Side-chain swaps in a minibinder against an Albumin-2-like protein

The target is an Albumin-2-like protein from Phaseoleae, possibly a single domain of it.

Target sequence: MSNPPYINAAFRSSRDYEVYFFAKNKYVRLSYTPGGTDDKILTNLTLISSGFPSLGTKYVRIDYDSKQLVGSIRNIADGFPVLNGTIFESGIDACFASHKESEAYLFKGDKYVRIHFTPDETDDTLIGDVRPILDGWPVLRGIFPVS

Starting binder sequence: EETLLELMRKLRRAARKVVESGGKSKKALKKLQKAAAKLVDYLKKQGVKAKQVIMFFNFNKDDDDADGEAGRAPLLQPPN

The predicted pose of the binder on its target:
């Protein structure tokens, strides 16, 4: 058996010489000196939902004719509840509107999903399941992921 | 003249300031509205047809790292 990883993810902070380390549903924030061992824990092990100051994943709508914002900036989870319980609830890497009316493709990691959506409604639906990109886009095999 | 990428970066930064203020900064809201209007003006100048522009943001990433991820294309709702 392989040893479980101690650190599942790490993110470079915008603050100099700070980093976030994630394991399971918790994280620490720490300061470090490259090549040194005088690092300091700045935020002890903390539940992601309780202590990470989440600016979150948001969206905004803009009316094309009037150039005005439509409502406020919203959480993706509030405006696209169809995504709740999927990996897209916590962010979307890329998306585009399908040439088929009222459909969009959303991409995250090695997965994608099609959705049927009405921009001012919350009655969106998934079209099929979340799938591996290479299963639904086999032309990309050997091309993505880019090394 | 500003590029699409520069306009999207400005929109993201203005949106971030609105979120950081909990939607209460009128200065940040004015900046966001101005950035949104400029983005639509640019798209109209390029001949793009749309009914609505939807921009997605991931504010869990640092601003500098977001620039390195390549700008996200807006989700354009086509006209009826």
């Amino acid at each position: 058996m392989s040893n479980p990883p101690y650190i599942n993810a790490a993110f470079r902070s915008s603050r100099d010489y700070e980093v976030y380390f994630f394991a399971k549903n918790k994280y620490v924030r720490l300061s470090y000196t490259p090549g040194g061992t005088d690092d300091k824990i700045l935020t002890n092990l903390t539940l992601i939902s309780s202590g990470f100051p989440s600016l979150g994943t948001k969206y905004v709508r803009i009316d094309y004719d009037s150039k005005q914002l439509v409502g406020s900036i919203r959480n993706i989870a509030d405006g696209f509840p169809v995504l709740n319980g999927t990996i897209f609830e916590s962010g979307i890497d890329a998306c585009f509107a399908s040439h088929k009316e009222s459909e969009a493709y959303l991409f995250k990691g090695d997965k994608y999903v099609r959705i049927h959506f009405t921009p001012d409604e919350t009655d969106d639906t998934l079209i099929g399941d979340v799938r591996p990109i290479l299963d639904g886009w086999p032309v990309l095999r050997g091309i993505f992921p880019v090394s | 003249e500003e590029t699409l990428l520069e306009l999207m970066r400005k929109l993201r930064r203005a949106a971030r300031k609105v979120v950081e203020s909990g939607g209460k900064s009128k200065k940040a809201l004015k900046k966001l509205q101005k950035a949104a209007a400029k983005l639509v003006d640019y798209l109209k100048k390029q001949g793009v047809k749309a009914k609505q522009v939807i921009m997605f943001f991931n504010f869990n990433k640092d601003d500098d790292d977001a620039d390195g991820e390549a700008g996200r294309a807006p989700l354009l709702q086509p006209p009826n």

Every structure and binding outcome here comes from a computed prediction, not from a measurement.

Trial 1 makes the swap A15G in the binder's first helix. Our model suggests that it leaves recognition of the target essentially unchanged. Alanine only grazes target I73, and glycine does the same, so the methyl group seems to contribute little. Binder R16, V19 and E20 lose their packing on target L55, while binder F56 picks that residue up. The parent sequence, meaning the best design so far and the basis of each new trial, remains the starting binder.

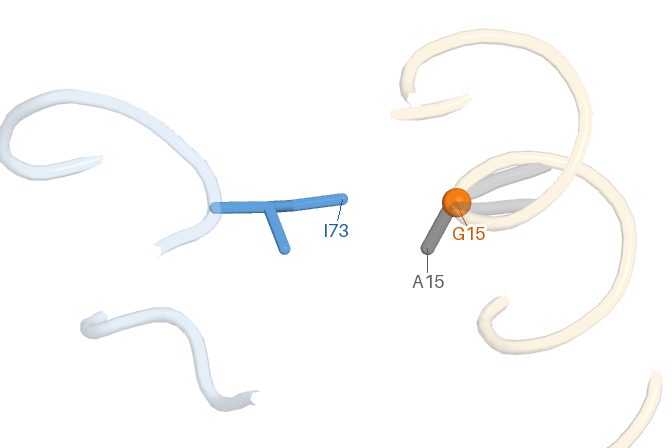
A15G beside target I73, with the old binder laid onto the new pose, the old side chain gray, the new one orange and target residues blue. Each close-up shows one of several predicted models, with close polar atoms joined by dashes; the description keeps to bonds found in a majority of the models.

Trial 2 places M55Q in the binder's first strand. What this does to predicted binding is essentially nothing. Methionine and glutamine both make a backbone-to-backbone hydrogen bond with target V60. Such bonds pair one strand with another through the main chain, which probably explains why a polar side chain can replace a greasy one here. The parent sequence stays.

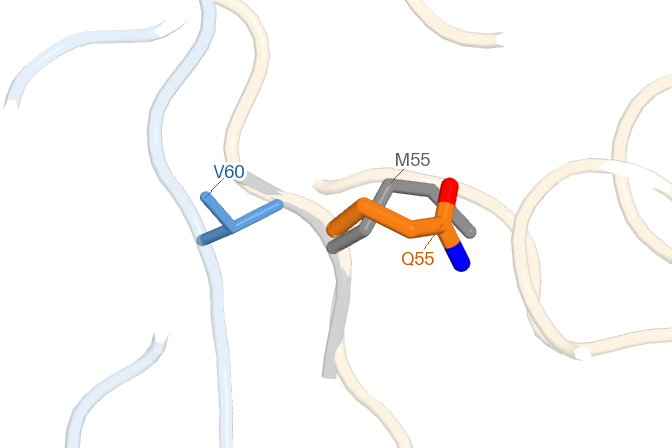
M55Q with target V60, the old binder laid onto the new pose.

Trial 3 introduces Q33L in the second helix. Under this variant, interaction with the target is expected to be unaffected. Glutamine hydrogen-bonds to the backbone of target K67 and L69 and packs against Q68 and L69. Leucine has no polar tip and keeps only the L69 packing. Those hydrogen bonds appear dispensable, perhaps because water can satisfy the same groups. The swap is not kept.

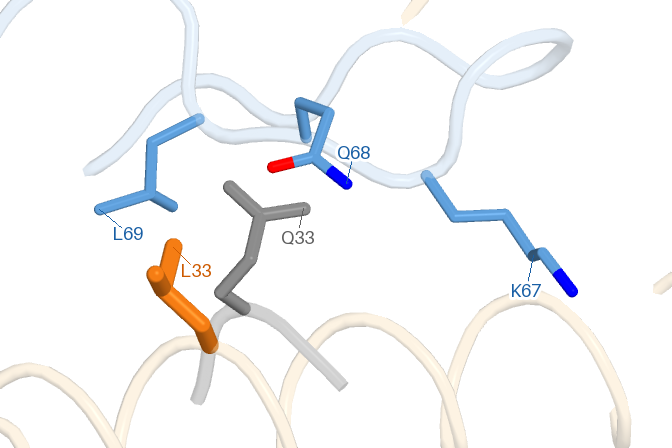
Q33L with target K67, Q68 and L69.

Trial 4 combines F57R, in the first strand, with F59M, in the following loop. According to the prediction, this variant binds far worse than the parent sequence. F57 normally pairs its backbone with target K58 and rests against V60, while F59 pairs with G56 and covers L55 and K58. The variant has no reliable placement, so its contacts cannot be read. A positive charge near hydrophobic V60 and positive K58 could be costly, but neither swap can be blamed separately. Both are discarded.

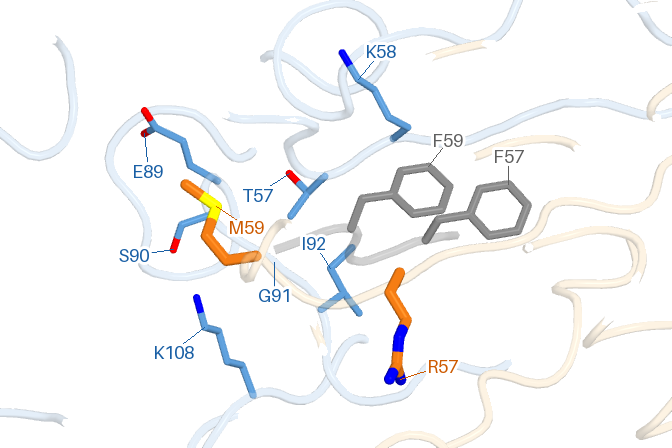
F57R and F59M laid onto the earlier design's pose, near target T57, K58 and E89 through I92.

Trial 5 tests Q52F in the first strand. The swap may leave the binder about as potent at binding as the parent sequence, by prediction. Glutamine only brushes the target, whereas the phenyl ring packs against target R61, D63, V70 and P119. However, the pose shifts and the first helix loses its packing on target L55, so gains and losses may cancel. The parent sequence is unchanged.

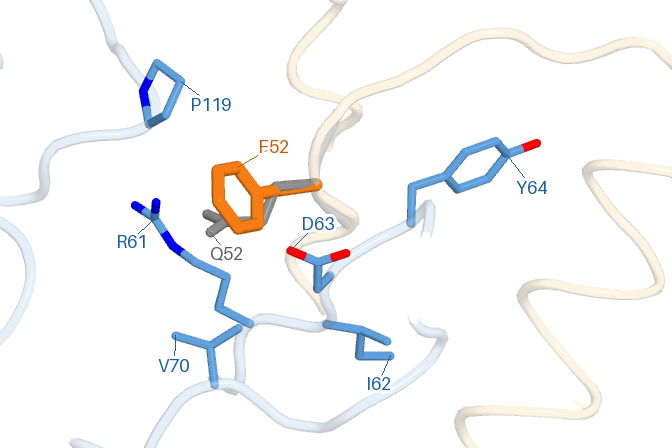
Q52F with target R61 through Y64, V70 and P119, the old binder laid onto the new pose.

Trial 6 pairs I54L in the first strand with A73L in the second. Our model suggests that the pair has no real effect on recognition. L54 keeps isoleucine's packing on target Y59 and R61 and also reaches F80, as suits a similar hydrophobic side chain. In the shifted pose, L73 merely skims target P53 and D93, as alanine skims C95, so its added bulk finds little to cover. Neither swap is retained.

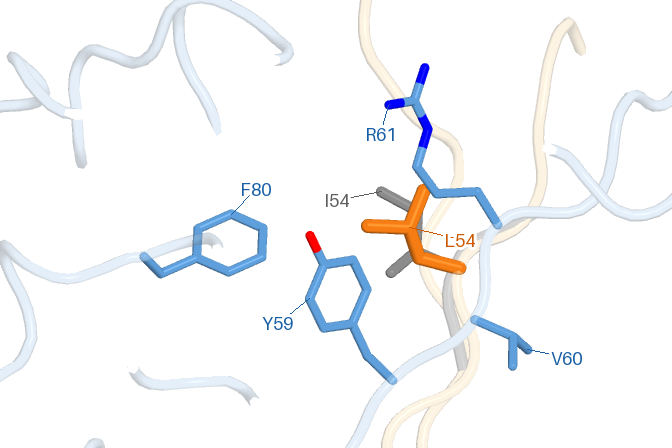
I54L with target Y59, V60, R61 and F80, the old binder laid onto the new pose.

Trial 7 returns to the second helix with Q33M. Its effect on computed binding is negligible. Like leucine, methionine packs on target L69 and gives up the hydrogen bonds to the K67 and L69 backbone. All three side chains tried here touch L69, which suggests that modest nonpolar contact is sufficient. The parent sequence keeps Q33.

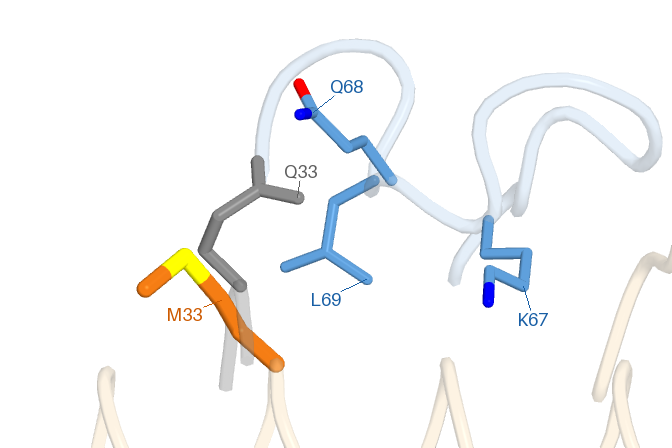
Q33M with target K67, Q68 and L69.

Trial 8 puts a negative charge in the first strand with Q52E. Interaction with the target is predicted to be neither favoured nor disfavoured. Glutamate turns glutamine's glancing contact into packing and a salt bridge with target R61. The charges are complementary, but charged groups must shed water to pair, which may use up the benefit. The swap is left behind.

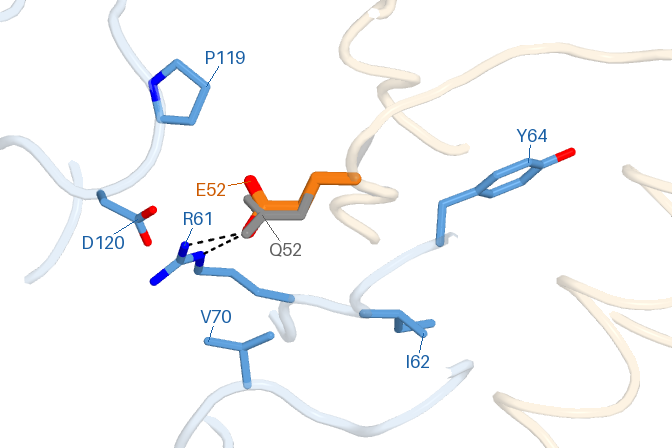
Q52E with target R61, I62, Y64, V70, P119 and D120, the old binder laid onto the new pose.

Trial 9 adds two tyrosines to the first strand, Q52Y and N58Y. According to the prediction, this variant binds about as well as the parent sequence. Y52 lies against target R61, D63 and V70, much as phenylalanine does. Y58 retains asparagine's contact with target T57 and extends to G91 and I92. Both rings find room, but binder V18 and L32 lose target I73, possibly offsetting the added packing. The parent sequence stands.

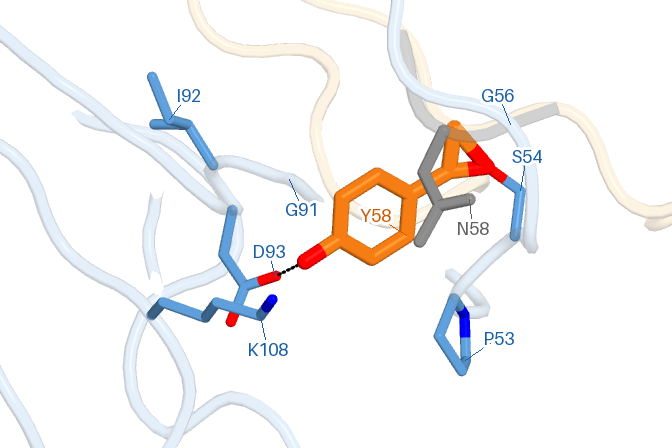
N58Y with target residues including G56, G91, I92 and D93, the old binder laid onto the new pose.

Trial 10 makes N60F in the loop after the first strand. In the prediction, the binder comes out about equally potent. Asparagine touches target G56 and hydrogen-bonds to its backbone. Phenylalanine trades that bond for packing across target I48, L55 and G56, while the first helix lets go of L55. This looks like an exchange of contacts with no net gain, and it is not adopted.

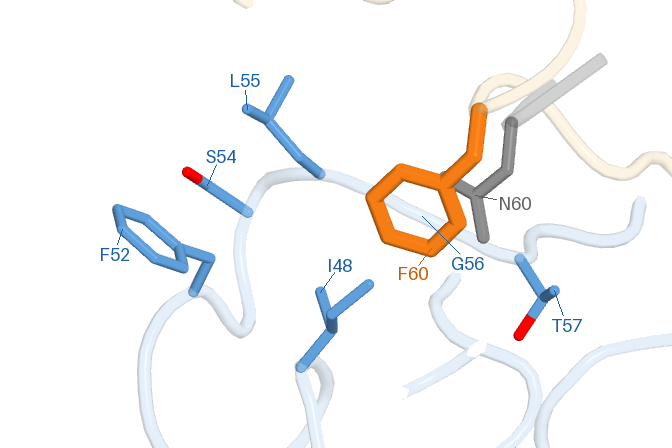
N60F with target I48, F52 and S54 through T57.

Trial 11 combines Q52R and F57L, both in the first strand. Our model suggests that recognition is much the same. Arginine reaches beyond glutamine's light contacts to pack on target V70 and form a salt bridge with D120, so position 52 can find a partner with either charge. L57 preserves both the backbone bond to target K58 and the packing on V60, suggesting that a hydrophobic side chain there need not be aromatic. The parent sequence carries on.

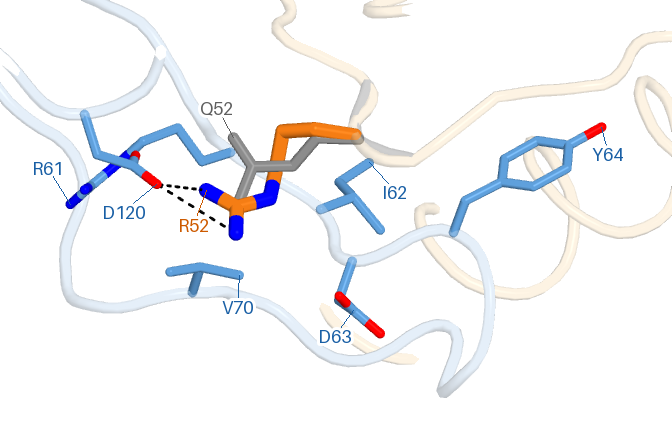
Q52R with target R61 through Y64, V70 and D120, the old binder laid onto the new pose.

Trial 12 makes R16A in the first helix and F56H in the first strand. What the pair does to predicted binding is reduce it. R16 packs on target L55, whereas alanine has no lasting contact. F56 sits among target Y59, I76, F80, I92 and C95, but the smaller, more polar histidine touches only L55 and Y59, and the pose moves. Leaving that hydrophobic pocket is the likelier cause, since other variants lose the R16 contact without penalty, although the swaps are not tested apart. Both are dropped.

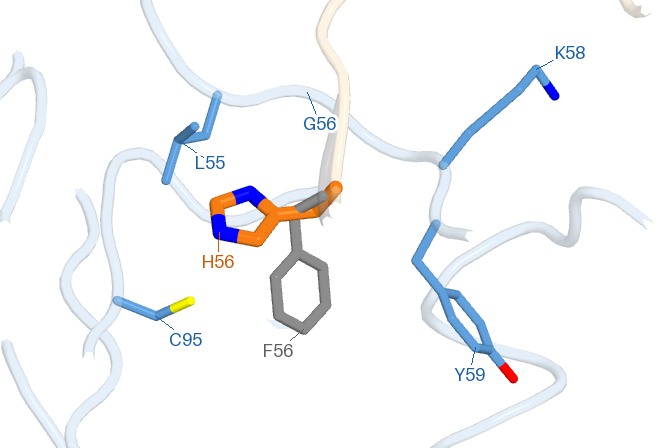
F56H with target L55, G56, K58, Y59 and C95, the old binder laid onto the new pose.

Trial 13 introduces V40W in the second helix. Under this variant, interaction with the target is expected to be strongly disfavoured. Valine fits against target Y64 and K67, but with tryptophan no dependable pose emerges. The large indole ring probably cannot fit where the helix lies close to this target loop. The parent sequence keeps V40.

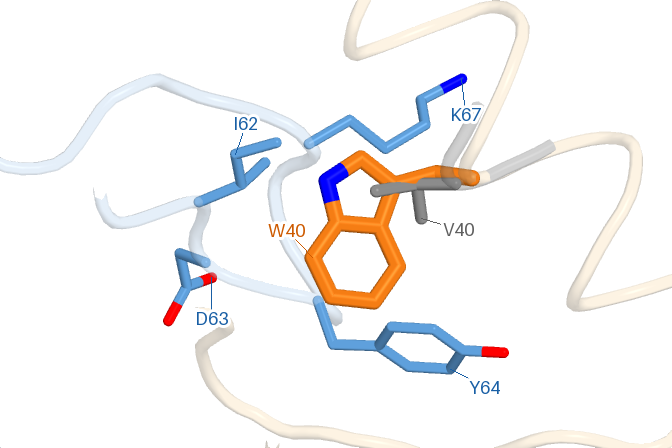
V40W laid onto the earlier design's pose, with target I62, D63, Y64 and K67.

Trial 14 joins L39F in the second helix with F59V in the loop after the first strand. According to the prediction, this variant binds much like the parent sequence. L39 hardly reaches target I62, and F39 makes no consistent contact. V59 still packs on target K58 but loses L55 and the backbone bond to G56. The pose shifts, and new packing of binder L11 on target I62 and binder F56 on L55 may compensate. A ring at 59 thus seems optional, though neither swap is kept.

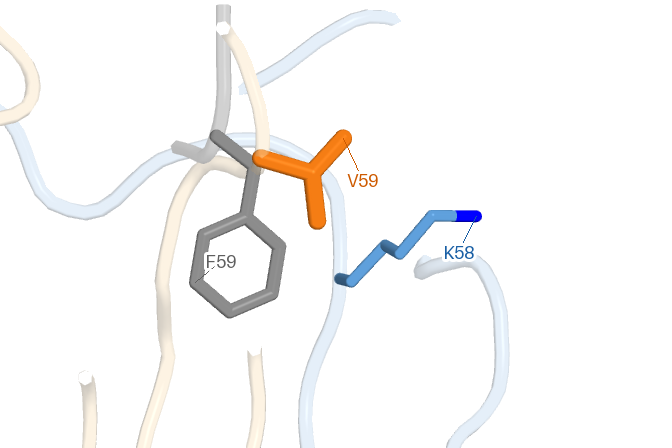
F59V with target K58, the old binder laid onto the new pose.

Trial 15 makes V53I in the first strand and K61E in the following loop. Together they may render the binder more potent, with plainly better predicted binding. Isoleucine keeps valine's backbone bond to target I62 and its packing on I62 and Y64, and its extra carbon could fill that space more fully. Neither lysine nor glutamate at 61 contacts the target steadily. Elsewhere, binder I54 gains target F80, binder F57 packs on K58, and binder N58 bonds to the S90 backbone. Credit cannot be assigned to either swap alone, and both enter the new parent sequence.

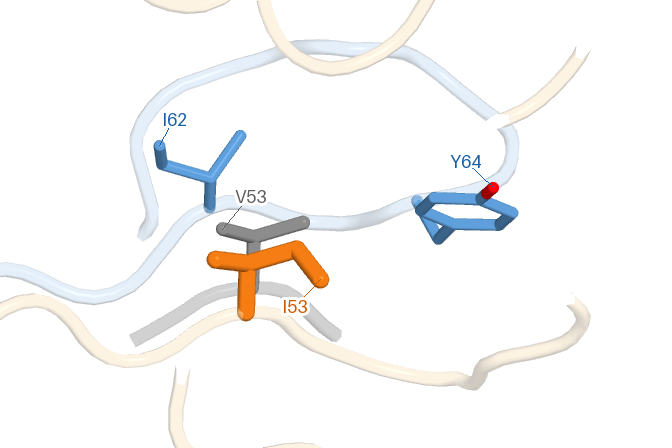
V53I with target I62 and Y64.

Trial 16 adds A50S in the loop before the first strand. Our model suggests that it does not alter recognition appreciably. Alanine and serine both pack against target Y64, and the hydroxyl gains no hydrogen bond to the target. Either small side chain apparently serves, and the parent sequence retains A50.

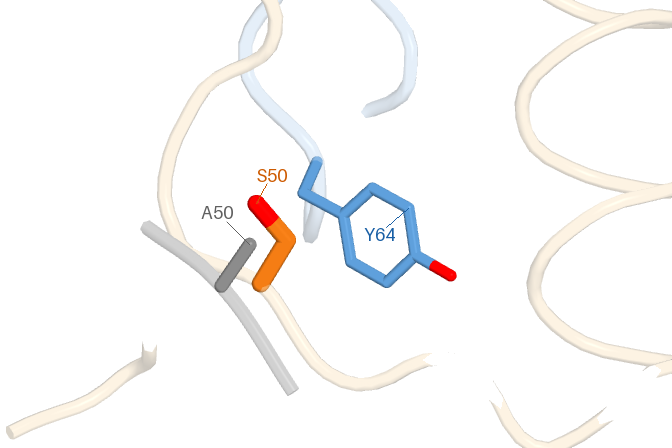
A50S with target Y64.

Trial 17 makes R72G in the loop before the second strand. What this does to predicted binding, relative to the parent sequence, is improve it. Arginine hydrogen-bonds to the backbone of target I92, while glycine only grazes D93. In exchange, binder A73 now packs on target I92 and binder P78 on A97, although binder F57 loses its packing on K58. Removing a long side chain and freeing the backbone may let the second strand settle closer to the target. The swap is carried forward.

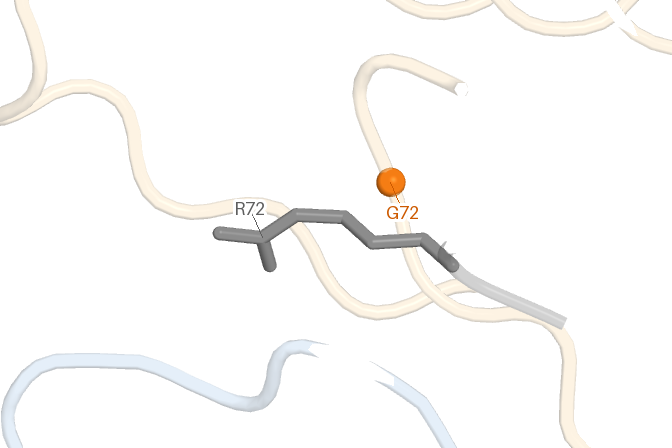
R72G, the old binder laid onto the new pose, with no target residue near enough to be drawn.

The best design overall carries V53I, K61E and R72G. It is predicted to bind far better than the starting binder, with a confidently modelled interface.

Final binder sequence: EETLLELMRKLRRAARKVVESGGKSKKALKKLQKAAAKLVDYLKKQGVKAKQIIMFFNFNEDDDDADGEAGGAPLLQPPN

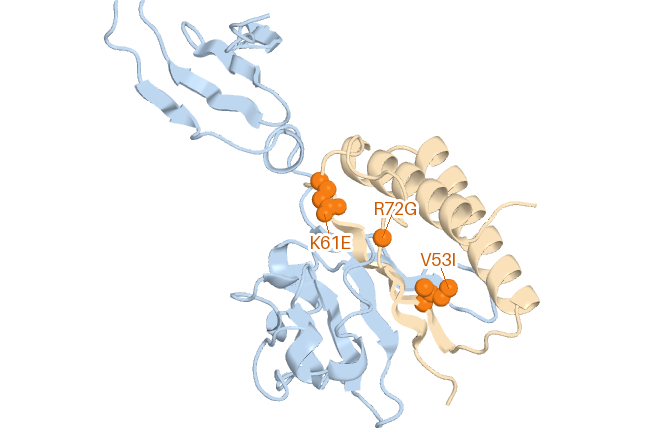
The whole final complex, with the target pale blue, the binder pale orange and the side chains that differ from the start as orange spheres.

The predictions favour a binder whose backbone pairs with the target from G56 to Y64, through binder positions 51, 53, 55, 57 and 59. Along that stretch they favour hydrophobic side chains: isoleucine at 53 against target Y64, phenylalanine at 56 among target Y59, I76, F80, I92 and C95, and phenylalanine or leucine at 57. The second helix is best served by a compact residue such as valine at 40, beside target Y64 and K67. Glycine is preferred to arginine at 72, with binder A73, L75 and P78 covering the target surface from I92 to A97. Glutamate at 61 accompanies a gain, but its own role is unresolved.

Binder positions 15, 33, 50, 52, 55 and 60 tolerate the swaps tried, and added rings or salt bridges at 52 bring no predicted advantage. The clearest thing to avoid is great bulk at 40. A polar residue at 56 and a positive charge at 57 also look unfavourable, though each is seen only alongside a second swap.